User: The target is the bacterial large ribosomal subunit protein uL24: MSRLKSDDLVEVVSGAQKGKRGKVLRVDRRRGRITVQGVNMVYKHLRKSQKHPQGGRIQLEAAIHISNVMLVDPKSGKPTRVRAMVDGDGKKTRVSVRSGNSV
The starting minibinder is: GFLLENLNVKFTEEDDEEDLVEVLVDEINKILDEEEEITDEVRKEIAEVFKAIVAKFFKALNRSYELNEKVDGGHLTIVVIADDGSKLIYELN

A model of the two together, with the target as the first chain:
Amino acid sequence: MSRLKSDDLVEVVSGAQKGKRGKVLRVDRRRGRITVQGVNMVYKHLRKSQKHPQGGRIQLEAAIHISNVMLVDPKSGKPTRVRAMVDGDGKKTRVSVRSGNSV
Amino acid sequence: GFLLENLNVKFTEEDDEEDLVEVLVDEINKILDEEEEITDEVRKEIAEVFKAIVAKFFKALNRSYELNEKVDGGHLTIVVIADDGSKLIYELN
């Protein structure tokens, strides 16, 4: 399930960001959260008051829940689930459920 | 004004960028609430507090970053680029 890693191309398949694609920047497996380049851009506006009517803003790529994204199969260009496989040397690899190819 | 030596901000390895932003917002708002007008001196104070908080955050996470500060024509821009390529941008006019 949580087989995504940095530099994977992913597509958001549910939620407010559905349809967007981007490179995985970081995976927080403990929280089940993922940061995707250019996805879920959030702006936090600092307080406006009579003393300071313009407080500025902070912009960041906010994490989304990892269940909202799928790996984009580089061969097909379509979102796919991945499964683990063990090669002849006993090393784990990832394969696309859609194509059966290594990803 | 606010003194950097009184900055009582702590992060743990479990904090993320949203936690960093909440702290930045809180501390910068303290400066803004104490000032009648945003002058170049206020912008410098904000920049130093911003940089100190960011440094504490990345140190706590044992991660590296790059920071670029620009003050031009009464505008402050700070761009933080984390080691994973993510960006945090602060803009103050």

All structures and binding effects here come from computation, not from measurement.

Round one swaps three binder residues: D84S, L88I and I89T. D84 packs on target L25 and forms a salt bridge with R26, L88 rests on I58, and I89 pairs backbones with Q59. Does predicted binding match, exceed or fall short of the start?

Expert: It exceeds it, making this the best design so far. T89 keeps the backbone pairing, while S84 and I88 only graze the target. Binder D16 picks up a salt bridge with target R26, E18 meets L60, and binder R63 no longer sits near the like-charged R26. That rearrangement may explain the gain, though no single swap can be credited.

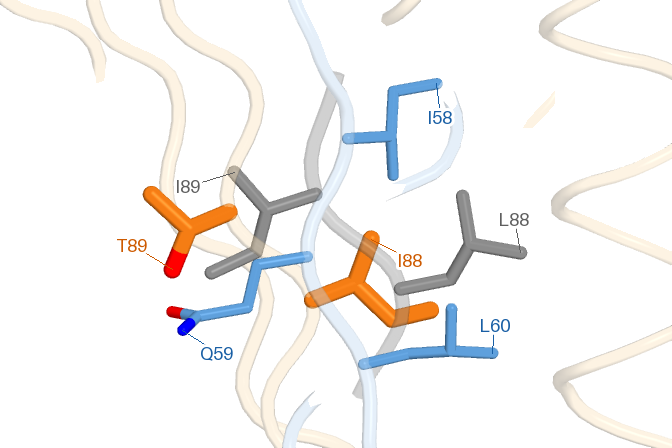
I89T and L88I beside target I58, Q59 and L60, with old side chains gray, new ones orange and target residues blue. These views use one predicted model apiece and draw its polar contacts as dashes; the discussion ignores those that don't recur across predictions.

User: Next come L24Y, S84F and Y90D. L24 packs on target I58, and S84 brushes K23 and L25. Y90 lies against L46 and G56 through I58, and hydrogen-bonds to the G55 backbone. Would this be a step backward?

Expert: Yes, predicted binding worsens sharply, and no reliable bound arrangement emerges. Replacing a broad aromatic ring with a small charged group probably suits the greasy L46 and I58 patch poorly, though the two bulkier swaps may contribute.

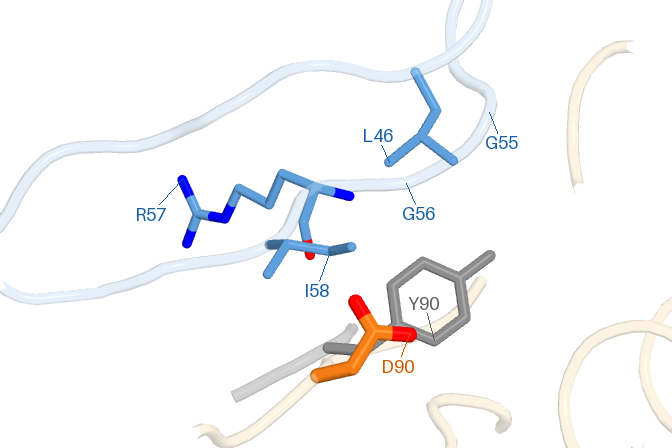
Y90D, overlaid on the earlier pose, near target L46 and G55 through I58.

User: Could L32I, E37D and G85A weaken the interaction? L32 packs on target L46 and G55, E37 grazes H52, and the G85 backbone hydrogen-bonds to target Q37.

Expert: Yes, they likely weaken it greatly. The model cannot place this variant with confidence, so contacts offer no explanation. Glycine can adopt backbone shapes that alanine disfavors, which makes G85A one suspect.

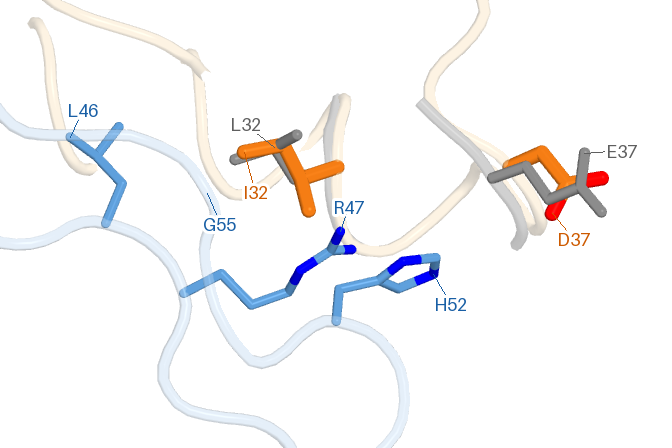
L32I and E37D, overlaid on the earlier pose, near target L46, R47, H52 and G55.

User: How do E17R, V25A and G85A compare with the best design so far? E17 forms a salt bridge with target R26, V25 packs on L46, and G85 bonds to Q37.

Expert: They fall far short in predicted binding. R17 pairs with target E61 instead, A25 still touches L46, and A85 rests on Q37. Binder N29 loses its bond to the R47 backbone and L32 leaves L46, suggesting a less well seated helix. G85A has now featured in two large drops, though never alone.

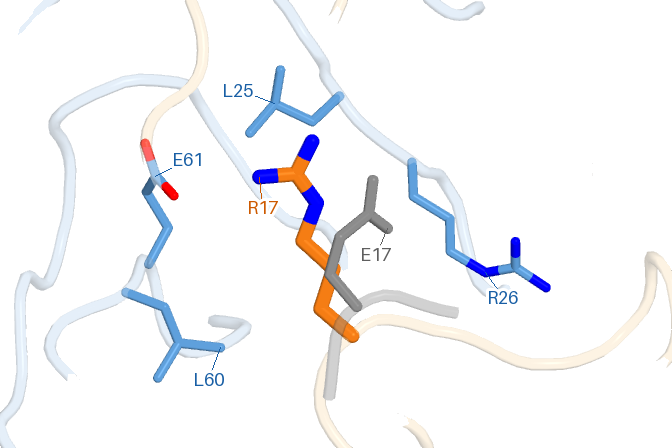
E17R near target L25, R26, L60 and E61.

User: Would I38L with E91M set the binder back? I38 skims target Q54 and G55, while E91 has both backbone pairing and a salt bridge with R57.

Expert: No, the prediction is more like standing still, and neither swap is kept. L38 grazes Q54. M91 keeps the backbone pairing and lays its side chain along R57, so packing may be able to substitute for the charge pair.

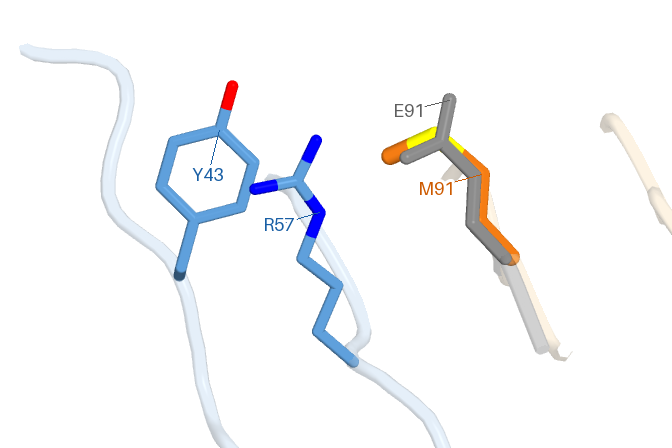
E91M near target Y43 and R57.

User: Might V21I and D33W loosen the complex? V21 nestles among target K44, I58 and L60, and D33 has only slight contact with R47.

Expert: Yes, a much weaker interaction is predicted. I21 keeps the same neighbors and W33 packs on R47, but binder D16, E18 and E36 lose contacts with target R26, L60 and H52, respectively. Added bulk may shift the helix enough to disturb both ends.

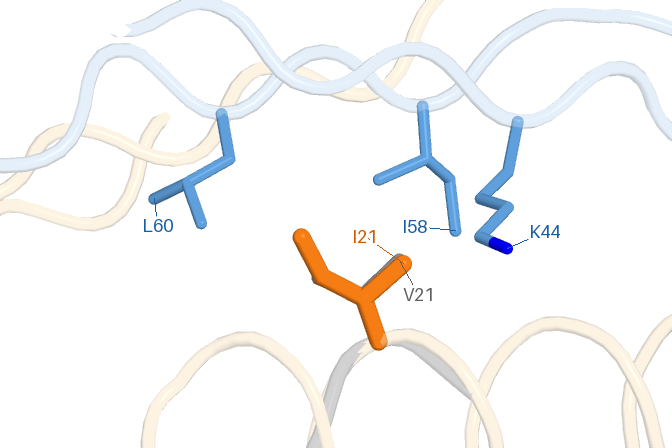
V21I, with the old binder overlaid on the new pose, near target K44, I58 and L60.

User: Now take E17D, L32K and Y90L. E17 pairs with target R26, L32 touches L46 and G55, and Y90 spans L46 and G55 through I58. Is binding retained, exceeded or reduced?

Expert: It is predicted to be reduced. D17 loses the salt bridge, while K32 keeps L46 and bonds to the R47 backbone. L90 reaches only I58, so leucine seems to preserve some greasy contact without matching the ring's coverage.

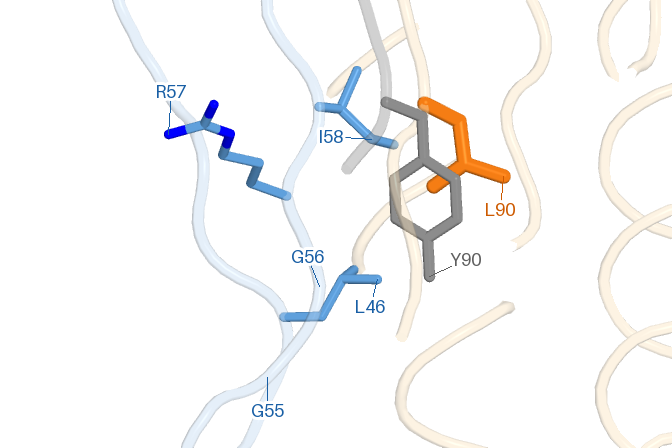
Y90L near target L46 and G55 through I58.

User: Would I88Y, T89S and Y90E be a step backward? I88 lightly touches target I58 through L60, T89 pairs backbones with Q59, and Y90 covers L46 and I58.

Expert: Yes, a large one in the prediction, with no dependable docking. A carboxylate again faces the hydrophobic patch, which is a plausible cause, although the whole stretch of strand changes at once.

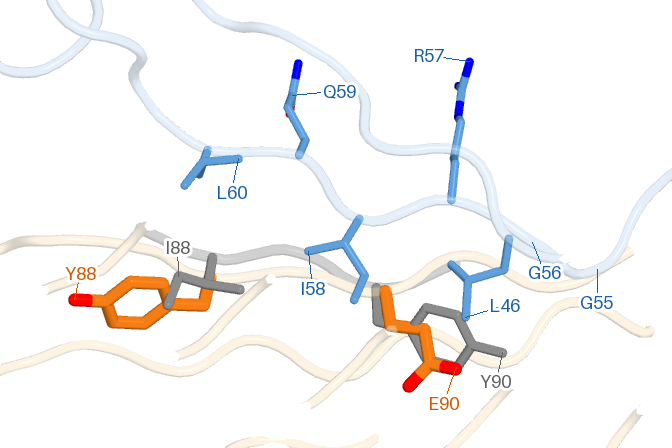
Y90E and I88Y, overlaid on the earlier pose, near target L46 and G55 through L60.

User: Could I88F and Y90R weaken binding? They replace the same light contact at I88 and broad contact at Y90.

Expert: Yes, they likely weaken it severely, and the binder's placement is again uncertain. Positive charge appears no better than negative at position 90. However, an aromatic residue at 88 accompanies both this round and the previous one, and could share the blame.

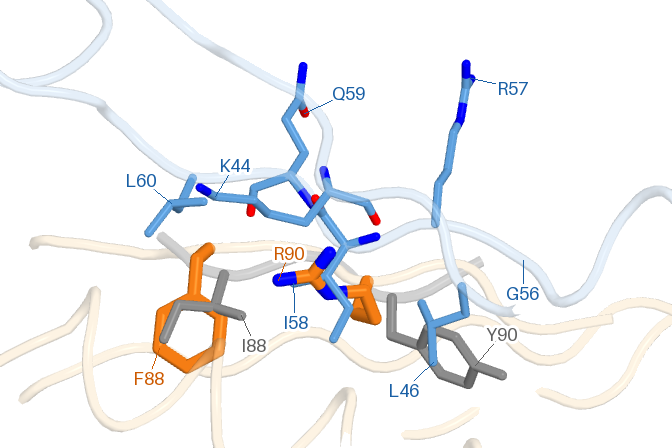
Y90R and I88F, overlaid on the earlier pose, near target K44, L46 and G56 through L60.

User: Where do V25D and K87H stand against the best design so far? V25 packs on target L46, and the K87 backbone hydrogen-bonds to E61.

Expert: Far below it in predicted binding, without a trustworthy pose. Aspartate would put a charge against L46 and is also a poor helix former, so V25D is the more obvious suspect, though it is not isolated.

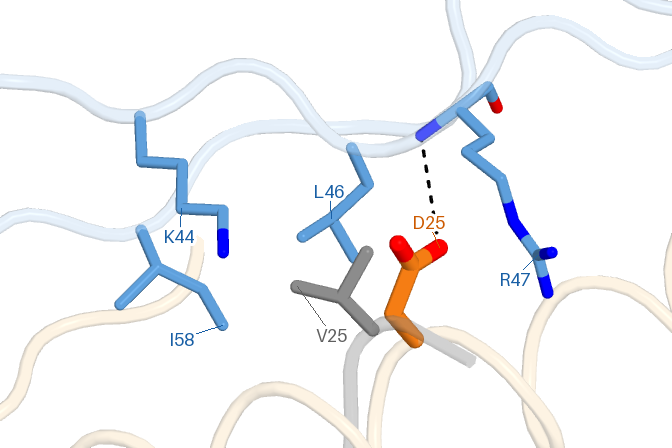
V25D near target K44, L46, R47 and I58.

User: Would E17D, V21I and K87L be a setback? E17 pairs with target R26, V21 sits among K44, I58 and L60, and K87 bonds to E61.

Expert: Yes, computed binding worsens greatly. L87 keeps the backbone bond and I21 its neighbors, but D17 barely reaches R26. Binder D16 and E18 lose their hold on R26 and L60, as in the other V21I variant, hinting that this spot has little room beyond valine.

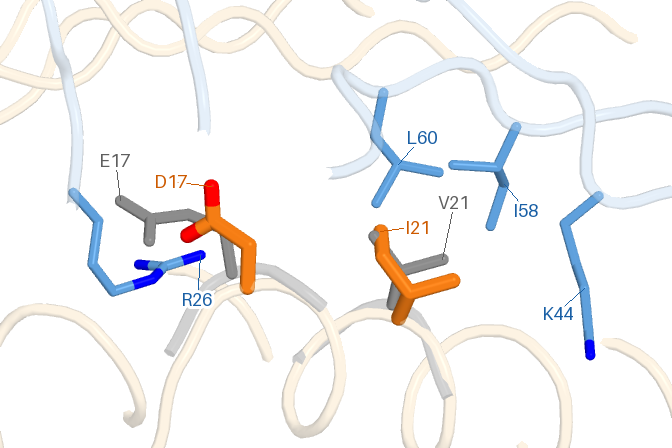
V21I and E17D near target R26, K44, I58 and L60.

User: Could E17K, S86Y and T89S weaken the interaction? E17 pairs with target R26, S86 brushes L25, R26 and E61, and T89 pairs backbones with Q59.

Expert: Yes, they likely weaken it a great deal. K17 turns to target E61 and L60, S89 adds a hydrogen bond to Q59, and Y86 makes little contact. Meanwhile, binder E18 and V21 both come off L60. As with R17, a new salt bridge seems not to offset lost packing.

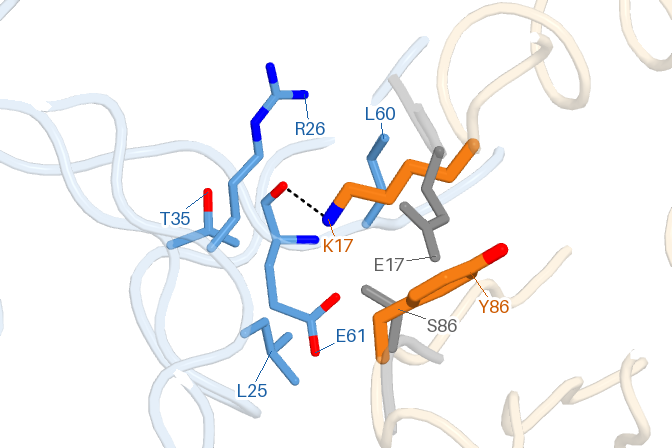
E17K and S86Y near target L25, R26, T35, L60 and E61.

User: Do D16N, N29S and I88V retain, exceed or fall short of the current binding? D16 packs and pairs charges with target R26, N29 packs on R47 and bonds to its backbone, and I88 skims I58 through L60.

Expert: They retain it in the prediction, and are not carried forward. N16 still packs on R26, S29 only grazes L46 and R47, and V88 resembles I88. Neither the charge at 16 nor the bond from 29 appears essential.

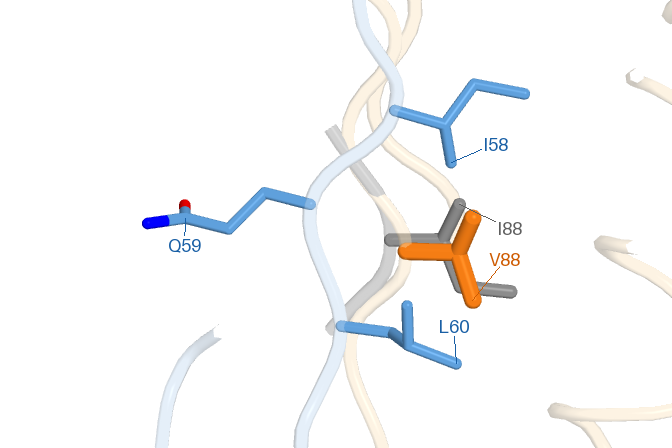
I88V near target I58, Q59 and L60.

User: Would D16S, F58Y and V71L be a step backward? D16 has its packing and salt bridge with target R26, while binder F58 and V71 make no steady target contact.

Expert: No, a predicted step forward, and this becomes the best design so far. S16 packs on R26, and although the salt bridges from 16 and 17 disappear, the backbones of binder E14 and D15 now bond to R26. E18 also reaches target A62. The loop may fit around the arginine better, but Y58 and L71, still off the interface, could help through the fold.

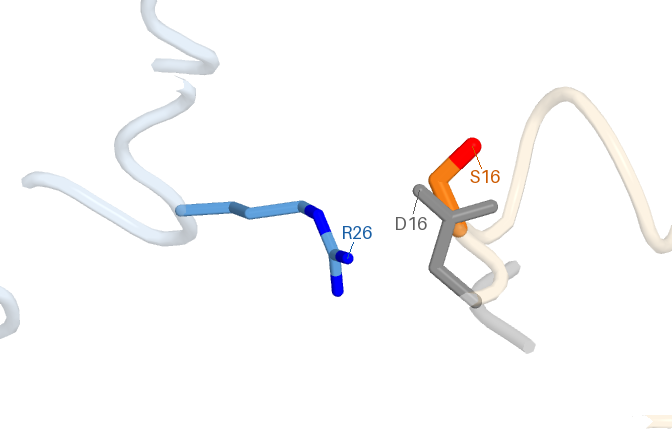
D16S beside target R26.

User: Could E14D, I28W and Y90N weaken things? The E14 backbone bonds to target R26, I28 packs on L46, and Y90 spans L46 and G55 through I58.

Expert: Yes, a steep loss is predicted. W28 reaches L46, G55 and the R47 backbone, but N90 touches only I58. D14 lets go of the target, and D15 and S16 lose R26. The tryptophan's extra contacts apparently cannot make up for losing the tyrosine ring and the loop's grip.

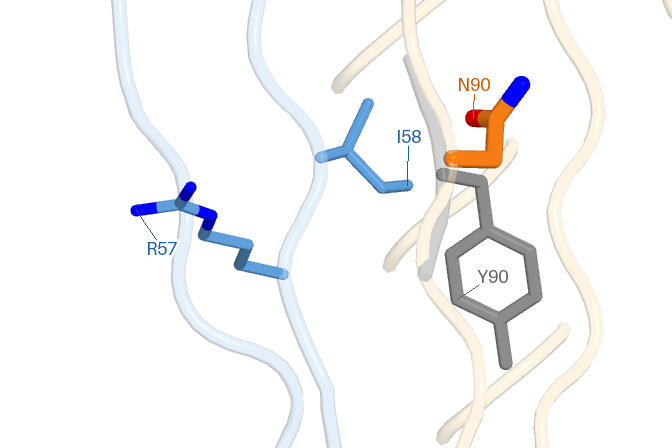
Y90N, with the old binder overlaid on the new pose, near target R57 and I58.

User: How do L32V and L92Q compare with the best design so far? L32 packs on target L46 and G55, and L92 on G55.

Expert: They exceed it in predicted binding, and both are kept. V32 packs on target S49, while Q92 only brushes Q54 through G56. Binder E36 now pairs backbones with Q50 and K51, and E37 packs on K51, although Y90 gives up its contacts with G55 through R57. The smaller valine may let the target's loop settle against the binder's loop.

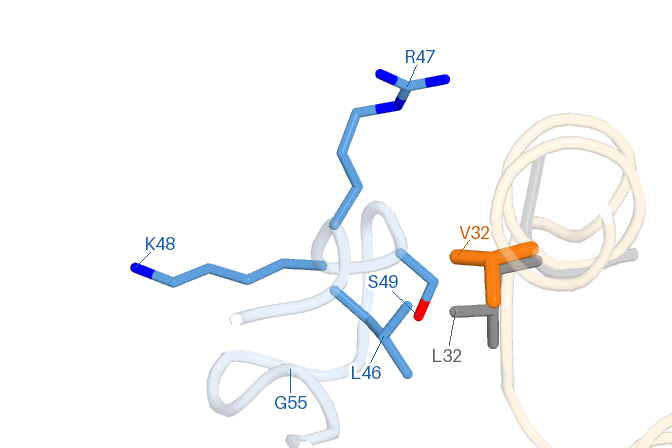
L32V near target L46 through S49 and G55.

User: Would E17Y, E35A and K87G be a step back? E17 barely meets target L60, E35 grazes S49, and the K87 backbone bonds to E61.

Expert: Yes, predicted binding drops heavily, and no convincing complex forms. The light original contacts explain little. Glycine can still make a backbone bond, but its flexibility may destabilize the strand that presents it.

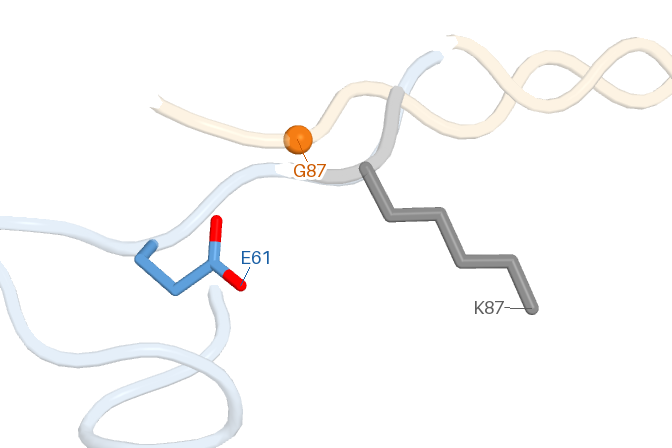
K87G beside target E61.

User: Could S16D, V32L and I88L, all returns to starting residues, weaken the interaction? S16 packs on target R26, V32 on S49, and I88 skims I58 through L60.

Expert: Yes, they likely weaken it. D16 packs on R26, L32 returns to L46 and G55, and L88 to I58. Binder E17 regains its salt bridge and Y90 its bond to G55, but E14 loses its bond to R26 and E36 its pairing with Q50 and K51. This suggests that those backbone bonds are worth more than the restored contacts.

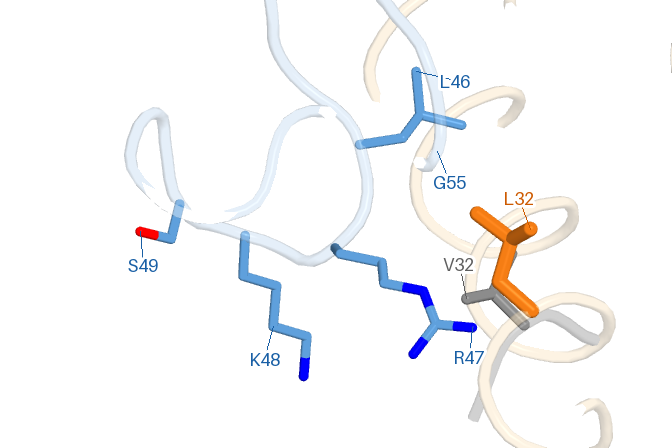
V32L near target L46 through S49 and G55.

User: Which design is best overall, and what does this target want?

Expert: The design from the L32V and L92Q round is best, with a confidently modelled interface and far better predicted binding than the start. It carries D16S, L32V, F58Y, V71L, D84S, L88I, I89T and L92Q.

Its sequence is: GFLLENLNVKFTEEDSEEDLVEVLVDEINKIVDEEEEITDEVRKEIAEVFKAIVAKFYKALNRSYELNEKLDGGHLTIVVIADSGSKITYEQN

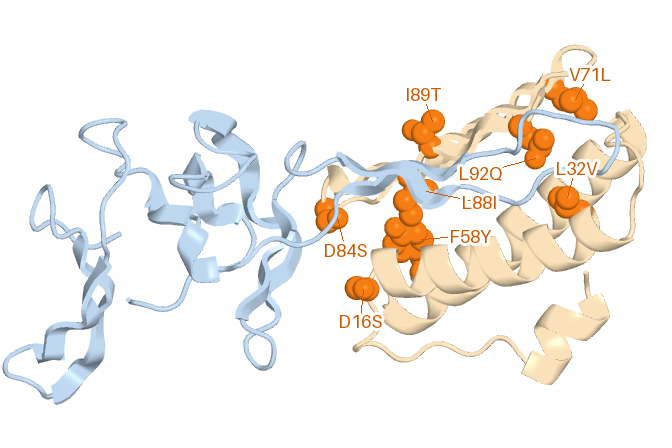
The final complex, with the target pale blue, the binder pale orange and side chains that differ from the start as orange spheres.

The predictions favor hydrophobic cover for target L46, I58 and L60, supplied by binder V21, L24, V25, I28 and the ring of Y90. Beside this, binder positions 87, 89 and 91 make backbone bonds to target E61, Q59 and R57, with some side-chain freedom at 89 and 91. At the edges, the predictions favor small residues: serine at 16, where the loop's backbone holds target R26, and valine at 32, where the following loop pairs with Q50 and K51. Individual salt bridges appear more dispensable.

The predictions argue against charged or small replacements for Y90 or V25, extra bulk at 21, aromatics at 88, positive charge at 17, alanine at 85 and glycine at 87. Because every swap comes with others, these preferences remain inferences.